Substitutions in an antibody Fv against a bacterial carbonic anhydrase

Target, a bacterial carbonic anhydrase (possibly one domain of it): MRFCTVINCMDGRVQLPVIQYLQNRFNCEYVDVISEPGPNRILAEQTDSTLIASILSRLTISVDKHQSRQIAVVGHHDCAGNPVSKETQLEHLHKAVQFIARRYPEHTVIGLWVDENWRVEEVC

Starting Fv, with heavy and light chains each numbered sequentially: VH: QVQLQQSGPRLVRPSQTLSLTCAISGDSISAELVDWSWIRQSPSRGLEWLGRTTAFFSGLNDYAVSVKSRITVNPDTSRNQFTLQLNSVTPEDTALYYCARELWAPDDFDIWGQGTLVTVSS VL: QSALTQPASVSGSPGQSITISCTGTSSDSIRKFFVSWYQQHPDKAPKVLLYEDSKRPSGVSSRFSGSKSGNTASLTISGLQAEDQADYHCSSYAKGRGDVFGGGTKLTVL

Predicted complex (target, then binder):
Amino acid sequence: MRFCTVINCMDGRVQLPVIQYLQNRFNCEYVDVISEPGPNRILAEQTDSTLIASILSRLTISVDKHQSRQIAVVGHHDCAGNPVSKETQLEHLHKAVQFIARRYPEHTVIGLWVDENWRVEEVC
Amino acid sequence: QVQLQQSGPRLVRPSQTLSLTCAISGDSISAELVDWSWIRQSPSRGLEWLGRTTAFFSGLNDYAVSVKSRITVNPDTSRNQFTLQLNSVTPEDTALYYCARELWAPDDFDIWGQGTLVTVSS
Amino acid sequence: QSALTQPASVSGSPGQSITISCTGTSSDSIRKFFVSWYQQHPDKAPKVLLYEDSKRPSGVSSRFSGSKSGNTASLTISGLQAEDQADYHCSSYAKGRGDVFGGGTKLTVL
């Protein structure tokens, strides 16, 4: 069985689109989900060290127990946890992806944007 | 003001272990959302990141591929310092060694030690 | 081999502008990841000059600017001054290698 991991928003509108995109993109059967309100902002701004540590701990479980080698971070249109422009959300997403990539150097890390039509685009 | 003060020998024989210490003042080695790194500089290779320790969160793999088999970076929370051990040195390891604080956001090396020139020769 | 390629040296006269390039040897570095630039005067540790491709820390002059196109980043120094004479290093993340630096560029102000 092949697993990948996503750090996704808790927003219900993005769950299935992101899971389906990642199953195809990473050729994985299962997607472990780490859910936060506006995770791109959380990982970019890093104002809550306890939350960052919790995200990393859950990511480490996915990597170690499920042998996940492929990780995605998500930003999306109309995100209550990150209610800023798309440009700003993409800046947060780029920072979040780099942060995760540097801490998991043997893994593939990508950033996803989910638009107003709930279509998924790989943006970094 | 955060300051990093390096100490250690300046001459090491080939095949021995290079050991350096970086003492931290004005901050804690257990500070959240930072890493503590070693970087070296030589005329032939320029700046070269060697490795880091993350006292805040364990379980990350933090060594450069080029030295991964020979390097250890350890925190010492009781002395508020961290160390570099580089085993089995050769003359190719002659360099100016820096310790540095590495921020998680933004990802850069914002505070550097004074540098220690280490010569590896017989 | 360095994962990031910089010219070994550049020179310019006071008041001129110069540009230092930094090119990744693979597409999984500068194209995808942020570039930082460091200034290093003789016998001093490097100092952060730019981060996140083009952002300046507090206290860094607006004469220093950064840009990125494809797998090449550029540092531009306008209105050259004598104190700009230093070594300049780019850095980024390179998949498969970790944190990487360019070979460094010596800037001479004539």
């Amino acid at each position: 069985m092949r697993f990948c991991t996503v750090i996704n928003c808790m927003d219900g509108r993005v769950q299935l689109p992101v899971i389906q995109y990642l199953q195809n993109r990473f050729n994985c059967e299962y997607v472990d989900v780490i859910s936060e309100p506006g995770p791109n902002r959380i990982l970019a701004e890093q104002t809550d060290s306890t939350l960052i540590a919790s995200i990393l701990s859950r990511l480490t479980i996915s990597v170690d127990k499920h042998q996940s080698r492929q990780i995605a971070v998500v930003g999306h249109h109309d995100c209550a946890g990150n209610p800023v422009s798309k440009e700003t959300q993409l800046e947060h997403l780029h920072k979040a992806v780099q942060f995760i990539a540097r801490r998991y150097p043997e893994h593939t890390v990508i950033g996803l944007w989910v638009d107003e039509n709930w279509r998924v685009e790989e943006v970094c | 003001q955060v300051q990093l003060q390096q100490s250690g020998p300046r001459l090491v024989r080939p095949s021995q272990t290079l050991s350096l210490t970086c003492a931290i003042s004005g901050d804690s080695i257990s500070a959240e959302l930072v890493d503590w790194s070693w970087i070296r500089q030589s005329p032939s290779r320029g700046l070269e990141w060697l490795g880091r320790t993350t006292a805040f969160f364990s379980g990350l793999n933090d060594y450069a591929v080029s030295v991964k088999s020979r390097i250890t970076v350890n925190p010492d929370t009781s002395r508020n310092q961290f160390t570099l051990q580089l085993n089995s040195v050769t003359p190719e390891d002659t360099a100016l060694y820096y310790c540095a604080r590495e921020l998680w956001a933004p990802d850069d090396f914002d505070i550097w030690g004074q540098g220690t020139l280490v010569t590896v020769s017989s | 081999q360095s994962a990031l390629t910089q010219p070994a040296s550049v020179s310019g006269s006071p008041g001129q502008s110069i540009t230092i390039s930094c090119t990744g040897t693979s597409s999984d570095s500068i194209r995808k990841f942020f570039v930082s630039w460091y200034q290093q005067h003789p016998d001093k540790a490097p100092k952060v000059l730019l981060y996140e491709d083009s952002k300046r820390p507090s206290g860094v002059s607006s004469r220093f600017s950064g840009s990125k196109s494809g797998n090449t980043a550029s540092l531009t120094i306008s209105g050259l001054q004598a104190e700009d004479q230093a070594d300049y290093h780019c850095s980024s993340y390179a998949k498969g290698r970790g944190d990487v630096f360019g070979g460094g560029t010596k800037l001479t102000v004539l």

All structures and binding outcomes here come from prediction, and none has been measured.

1. Heavy E32L/R52D. Heavy E32, in CDR-H1, hydrogen-bonds to target S49 and rests against it, while heavy R52, in CDR-H2, sits near the like-charged target R102. The pair seems to hurt predicted binding badly, and the starting design remains the incumbent. The variant cannot be placed reliably on the target, so there are no new contacts to explain the loss.

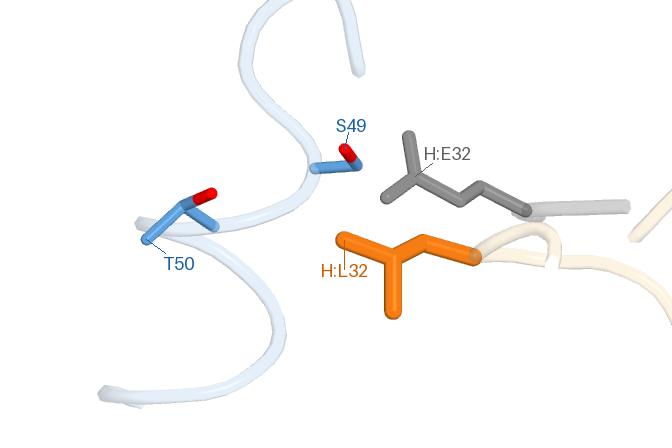
Heavy E32L beside target S49 and T50, with the old side chain gray, the new one orange and target residues blue. Only one of the repeated predictions is pictured each time, with dashes for its possible hydrogen bonds; a bond that most other predictions lack is treated as absent in the text.

2. Heavy L33W/light F34R. Heavy L33, in CDR-H1, touches target Q46, S49 and I52. Light F34, in CDR-L1, lies against H94, K95 and Q98 of a target helix, and its backbone hydrogen-bonds to that Q98. Under these substitutions, predicted affinity moves sharply downward. No dependable binding geometry emerges. Tryptophan may crowd its site, or arginine may be repelled by target K95.

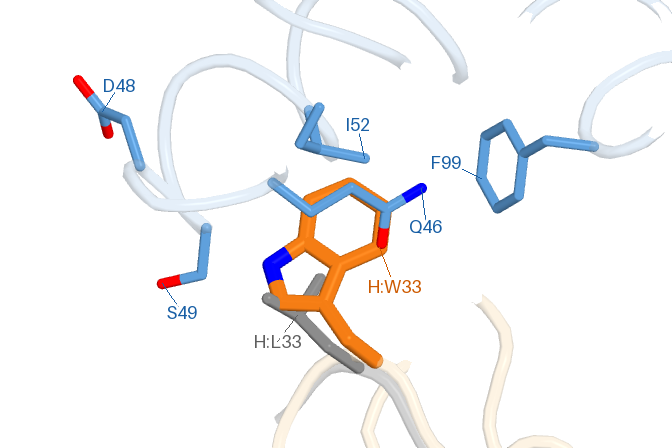
Heavy L33W, with the variant laid onto the earlier design's pose, near target Q46, S49 and I52.

3. Heavy E32T/light F34Q. The old heavy glutamate bonds to target S49, and the old light phenylalanine covers target H94, K95 and Q98. The pair likely makes a far looser binder than the incumbent. Heavy T32 keeps both the hydrogen bond and the packing, whereas light Q34 only grazes target Q98. Losing the ring against the helix is the more plausible cause.

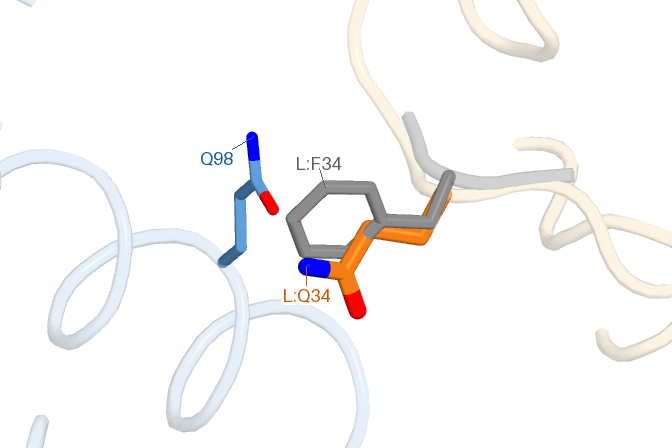
Light F34Q beside target Q98, with the old binder laid onto the new pose.

4. Light F34Y/E52R. Light F34 spans the target helix, and light E52, in CDR-L2, lies against target K95 and forms a salt bridge with it. These substitutions appear to do heavy damage to modelled binding. Light Y34 packs only against target K95, light R52 just brushes target A44, and light K55 is no longer near target K95. Reversing the charge opposite a lysine is probably costly, though the tyrosine hydroxyl may also disturb the fit.

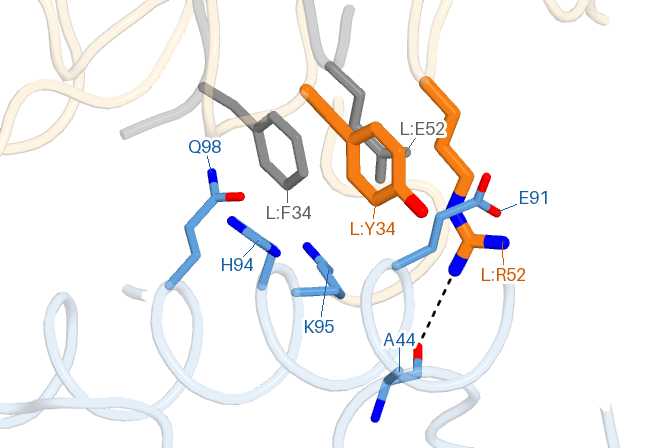
Light F34Y/E52R with target A44, E91, H94, K95 and Q98.

5. Heavy E32T/F56L. Both old residues meet target S49, heavy E32 through a hydrogen bond and heavy F56, in CDR-H2, only glancingly. Computed affinity hardly moves, and the incumbent stays. Both new side chains rest on target S49, without the hydrogen bond. Heavy N61 and light G96 gain hydrogen bonds to the backbone of target R103 and P105, respectively. Meanwhile heavy K68 loses its salt bridge to target E106, and some packing on target L56 and S57 disappears. The gains and losses may cancel. Tolerance of heavy E32T here also points toward light F34Q as the trouble in variant 3.

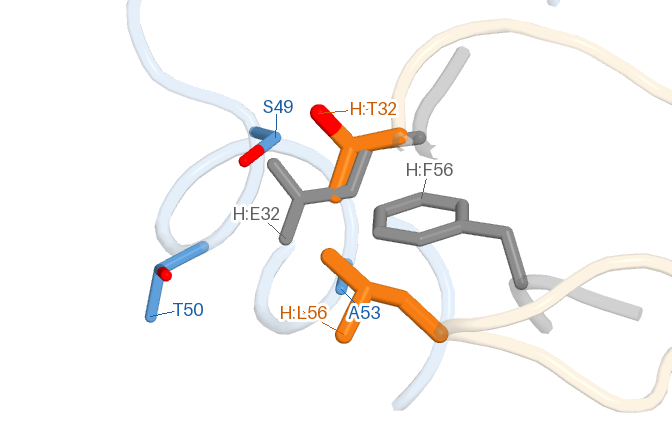
Heavy E32T/F56L with target S49, T50 and A53.

6. Heavy E32R/F56L. The same hydrogen-bonding glutamate and glancing phenylalanine beside target S49 are replaced. The result is expected to bind more loosely than the incumbent. Heavy R32 leans on target S49 without a hydrogen bond, and heavy L56 scarcely reaches it. Added contacts with target R102 and P105 do not compensate. Only heavy position 32 differs from variant 5, so arginine suits it less well than threonine in this setting, perhaps through its length or charge.

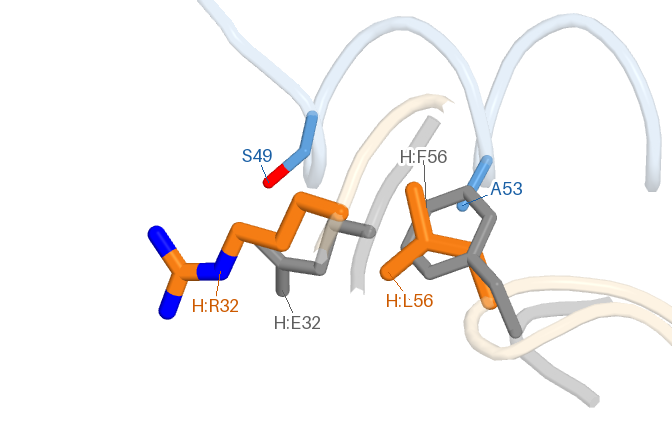
Heavy E32R/F56L with target S49 and A53.

7. Light K32Q/F33Y. In CDR-L1, the backbone of light K32 hydrogen-bonds to target H94, and light F33 rests on target Q98. The pair seems not to matter for predicted binding and is not kept. Light Q32 has no lasting contact with the target, while light Y33 still covers target Q98. Tyrosine apparently does the old ring's job, although opposing effects could be hidden in the pair.

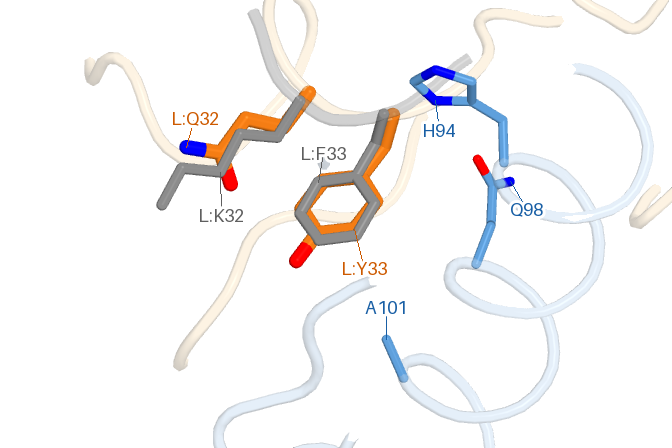
Light K32Q/F33Y with target H94, Q98 and A101.

8. Heavy E32Y/light F33Q. Heavy E32 bonds to target S49, and light F33 lies over target Q98. With this pair, modelled affinity falls steeply. The variant finds no trustworthy pose, so contacts cannot explain the result. Extra bulk at the heavy position and loss of the ring at the light position are both candidates.

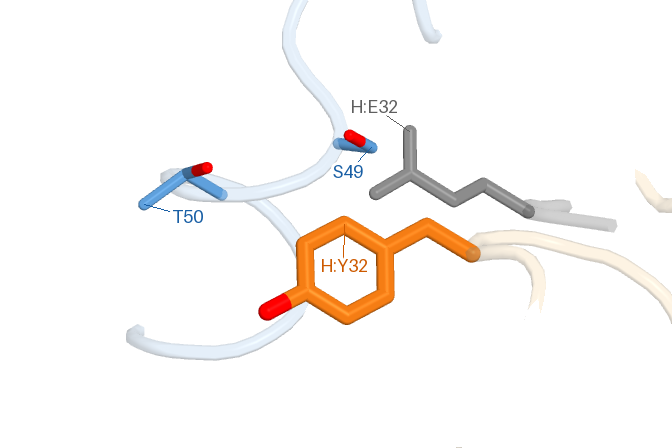
Heavy E32Y with target S49 and T50.

9. Heavy E32K/A105R. Heavy E32 is a hydrogen-bond partner of target S49, and the small heavy A105, in CDR-H3, sits against target loop residue Q46. These substitutions likely loosen computed binding relative to the incumbent. Heavy K32 touches target S49 without bonding to it, and heavy R105 merely skims target E45 and Q46. The lysine echoes the arginine of variant 6, but the lost close fit of alanine could matter as much.

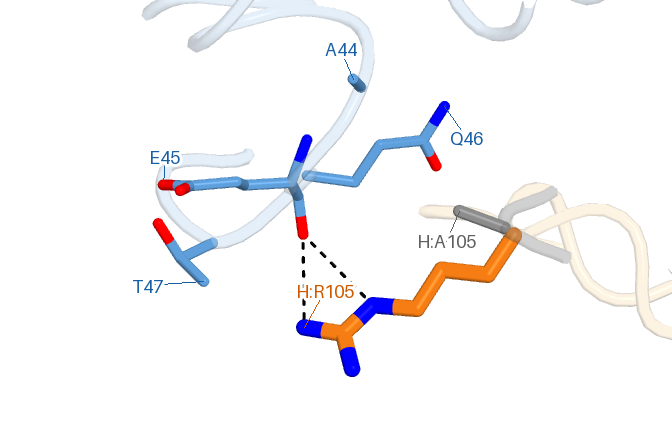
Heavy A105R with target A44, E45, Q46 and T47.

10. Heavy E32D/light F33Y. The old glutamate hydrogen-bonds to target S49, and the old phenylalanine contacts target Q98. This pair seems to help predicted binding, and the variant becomes the incumbent. Heavy D32 preserves the hydrogen bond and packing with a shorter side chain. Light Y33 reaches target A101 as well as Q98, and light K32 gains a hydrogen bond to the backbone of target V109. A less flexible acid and wider ring coverage could both contribute. Light F33Y brought no net gain in variant 7, but light K32 was replaced there, so neither substitution can take sole credit.

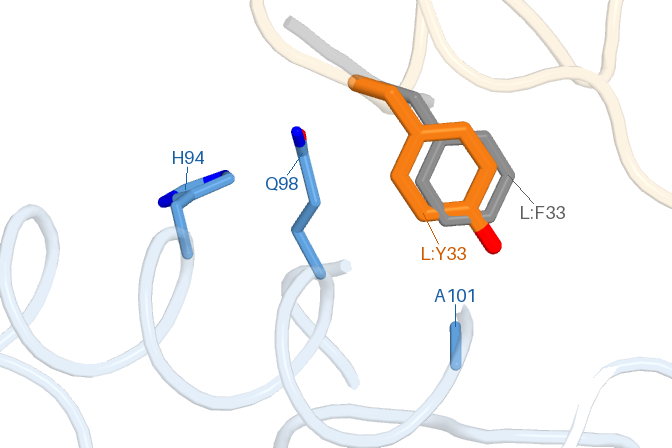
Light F33Y with target H94, Q98 and A101.

11. Heavy R52Q/light Y33L. Heavy R52 is close to the positive target R102, and light Y33 covers target Q98 and A101. Under this pair, predicted affinity moves downward. Heavy Q52 makes only faint contact with target R103, and light L33 keeps target Q98 but not A101. Target Q98 loses its hydrogen bond with heavy D107 and its packing with light F34, and light K32 releases target V109, although heavy L33 picks up target I52. The aromatic ring may support this network, and any relief of charge repulsion is evidently too small to compensate.

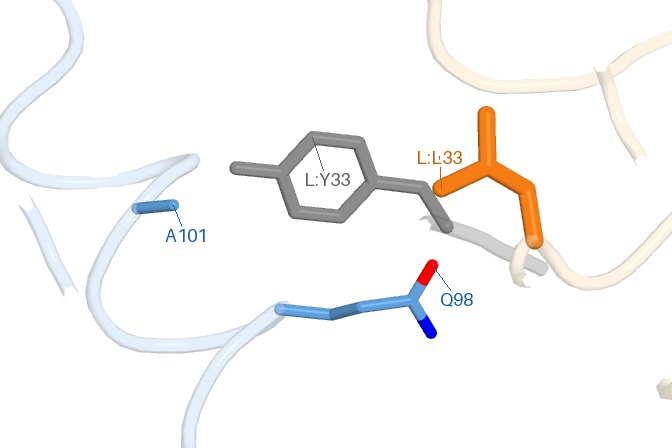
Light Y33L with target Q98 and A101.

12. Heavy F57P/G59L. Both are in CDR-H2, where heavy F57 lies against target helix residues L56 and S57 and heavy G59 has no persistent target contact. The pair is predicted to make a tighter binder, and both substitutions join the incumbent. Heavy P57 sits against target A53 and L56, heavy L59 makes no regular contact, and heavy L33 leaves target Q46. The contacts alone do not explain the gain. Adding proline and removing glycine both restrict the backbone, which may hold the loop in a suitable shape.

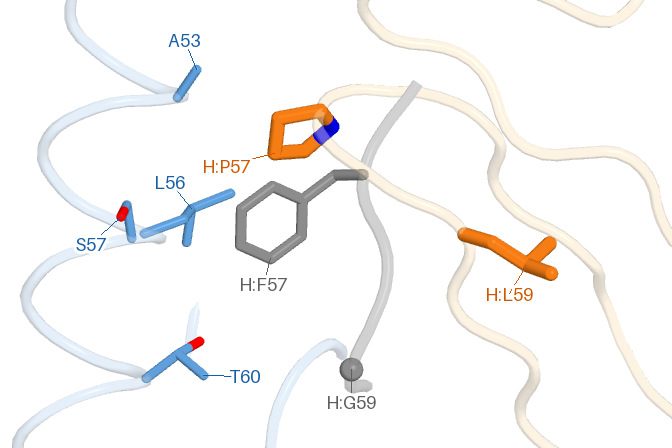
Heavy F57P/G59L with target A53, L56, S57 and T60.

13. Heavy D32H/light F34Q. Heavy D32 bonds to target S49, and light F34 lies across target H94, K95 and Q98. The substitutions seem to hurt computed binding severely. Heavy H32 retains the serine contacts, but light Q34 rests on target K95 alone. Light K55 loses its salt bridge to target E91, and light Y93 its hydrogen bond to the backbone of target A101. As in variant 3, the missing ring is the likelier cause, possibly because it seats the surrounding light-chain loops.

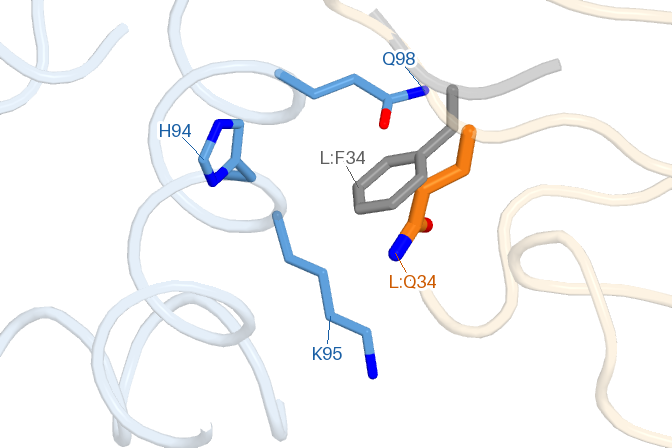
Light F34Q with target H94, K95 and Q98.

14. Heavy I29V/light K32Y. Heavy I29, in CDR-H1, has no consistent target contact, while light K32 bonds to the backbone of target V109 and touches target C124. Expected affinity drops a long way. Heavy V29 stays out of the interface, and light Y32 lies against target L90 and H94 instead. The salt bridge from light K55 to target E91 goes, as does the packing of heavy D107 on target R102. Tyrosine may draw the loop away from the target strands, though an internal effect of valine cannot be excluded.

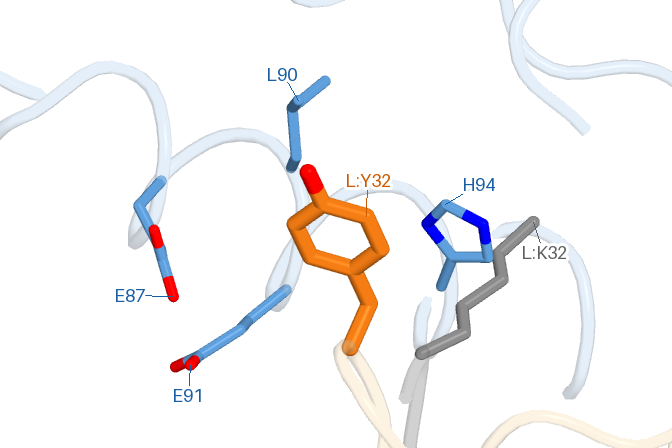
Light K32Y near target E87, L90, E91 and H94, with the old binder laid onto the new pose.

15. Heavy L33D/light K32R. Heavy L33 rests on target S49, and light K32 reaches target V109 and C124. The pair is predicted to give a much looser binder than the incumbent. Heavy D33 holds no stable contact, and light R32 bonds to the backbone of target C124 rather than V109. Heavy F56 comes off target S49, and heavy P57 off target A53. A charge in place of leucine probably unsettles this largely nonpolar cluster, and the shifted light-chain bond may add to the cost.

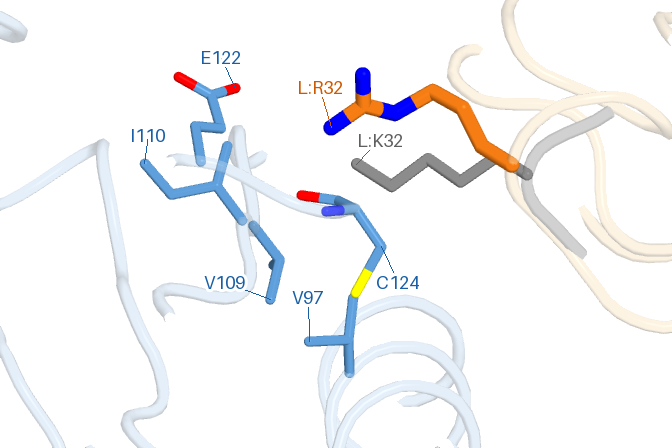
Light K32R with target V97, V109, I110, E122 and C124.

The best design overall is variant 12, which carries heavy E32D/F57P/G59L and light F33Y. It is predicted to bind far better than the starting design, and its interface is modelled with confidence.

Final sequence: VH: QVQLQQSGPRLVRPSQTLSLTCAISGDSISADLVDWSWIRQSPSRGLEWLGRTTAFPSLLNDYAVSVKSRITVNPDTSRNQFTLQLNSVTPEDTALYYCARELWAPDDFDIWGQGTLVTVSS VL: QSALTQPASVSGSPGQSITISCTGTSSDSIRKYFVSWYQQHPDKAPKVLLYEDSKRPSGVSSRFSGSKSGNTASLTISGLQAEDQADYHCSSYAKGRGDVFGGGTKLTVL

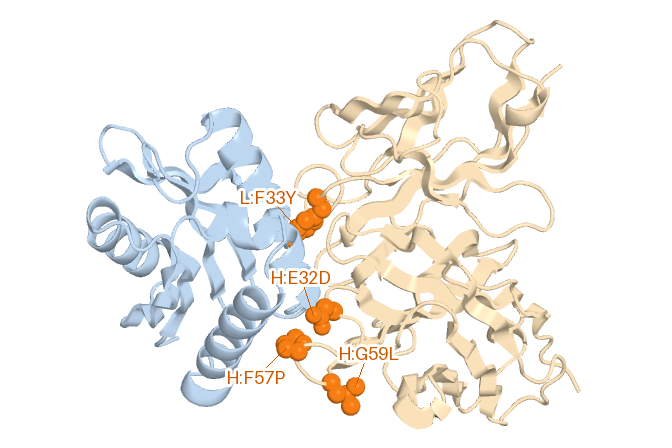
The whole final complex, with the target pale blue, the binder pale orange and the side chains that differ from the start as orange spheres.

On the light chain, the predictions favor aromatic rings against the target helix bearing H94, K95, Q98 and A101: phenylalanine at light 34 and tyrosine at light 33. They also favor lysine at light 32 to reach the backbone of target V109, and an acid at light 52 opposite target K95.

On the heavy chain, they favor a short hydrogen-bonding aspartate at 32 and a nonpolar leucine at 33 beside target S49, a small residue at 105, and the P57/L59 pair in CDR-H2. In the final model, heavy D35, E102 and D107 form salt bridges with target R102, and heavy W104 lies against target Q46, F99 and R103. These contacts look central, but no variant tests them.

The predictions disfavor long positive side chains at heavy 32, and every variant replacing light F34 fares far worse, even with tyrosine. Variants with a nonaromatic light 33, a reversed charge at light 52, or tryptophan or aspartate at heavy 33 also lose ground. Because all substitutions come in pairs, most of these single-position preferences remain inferences.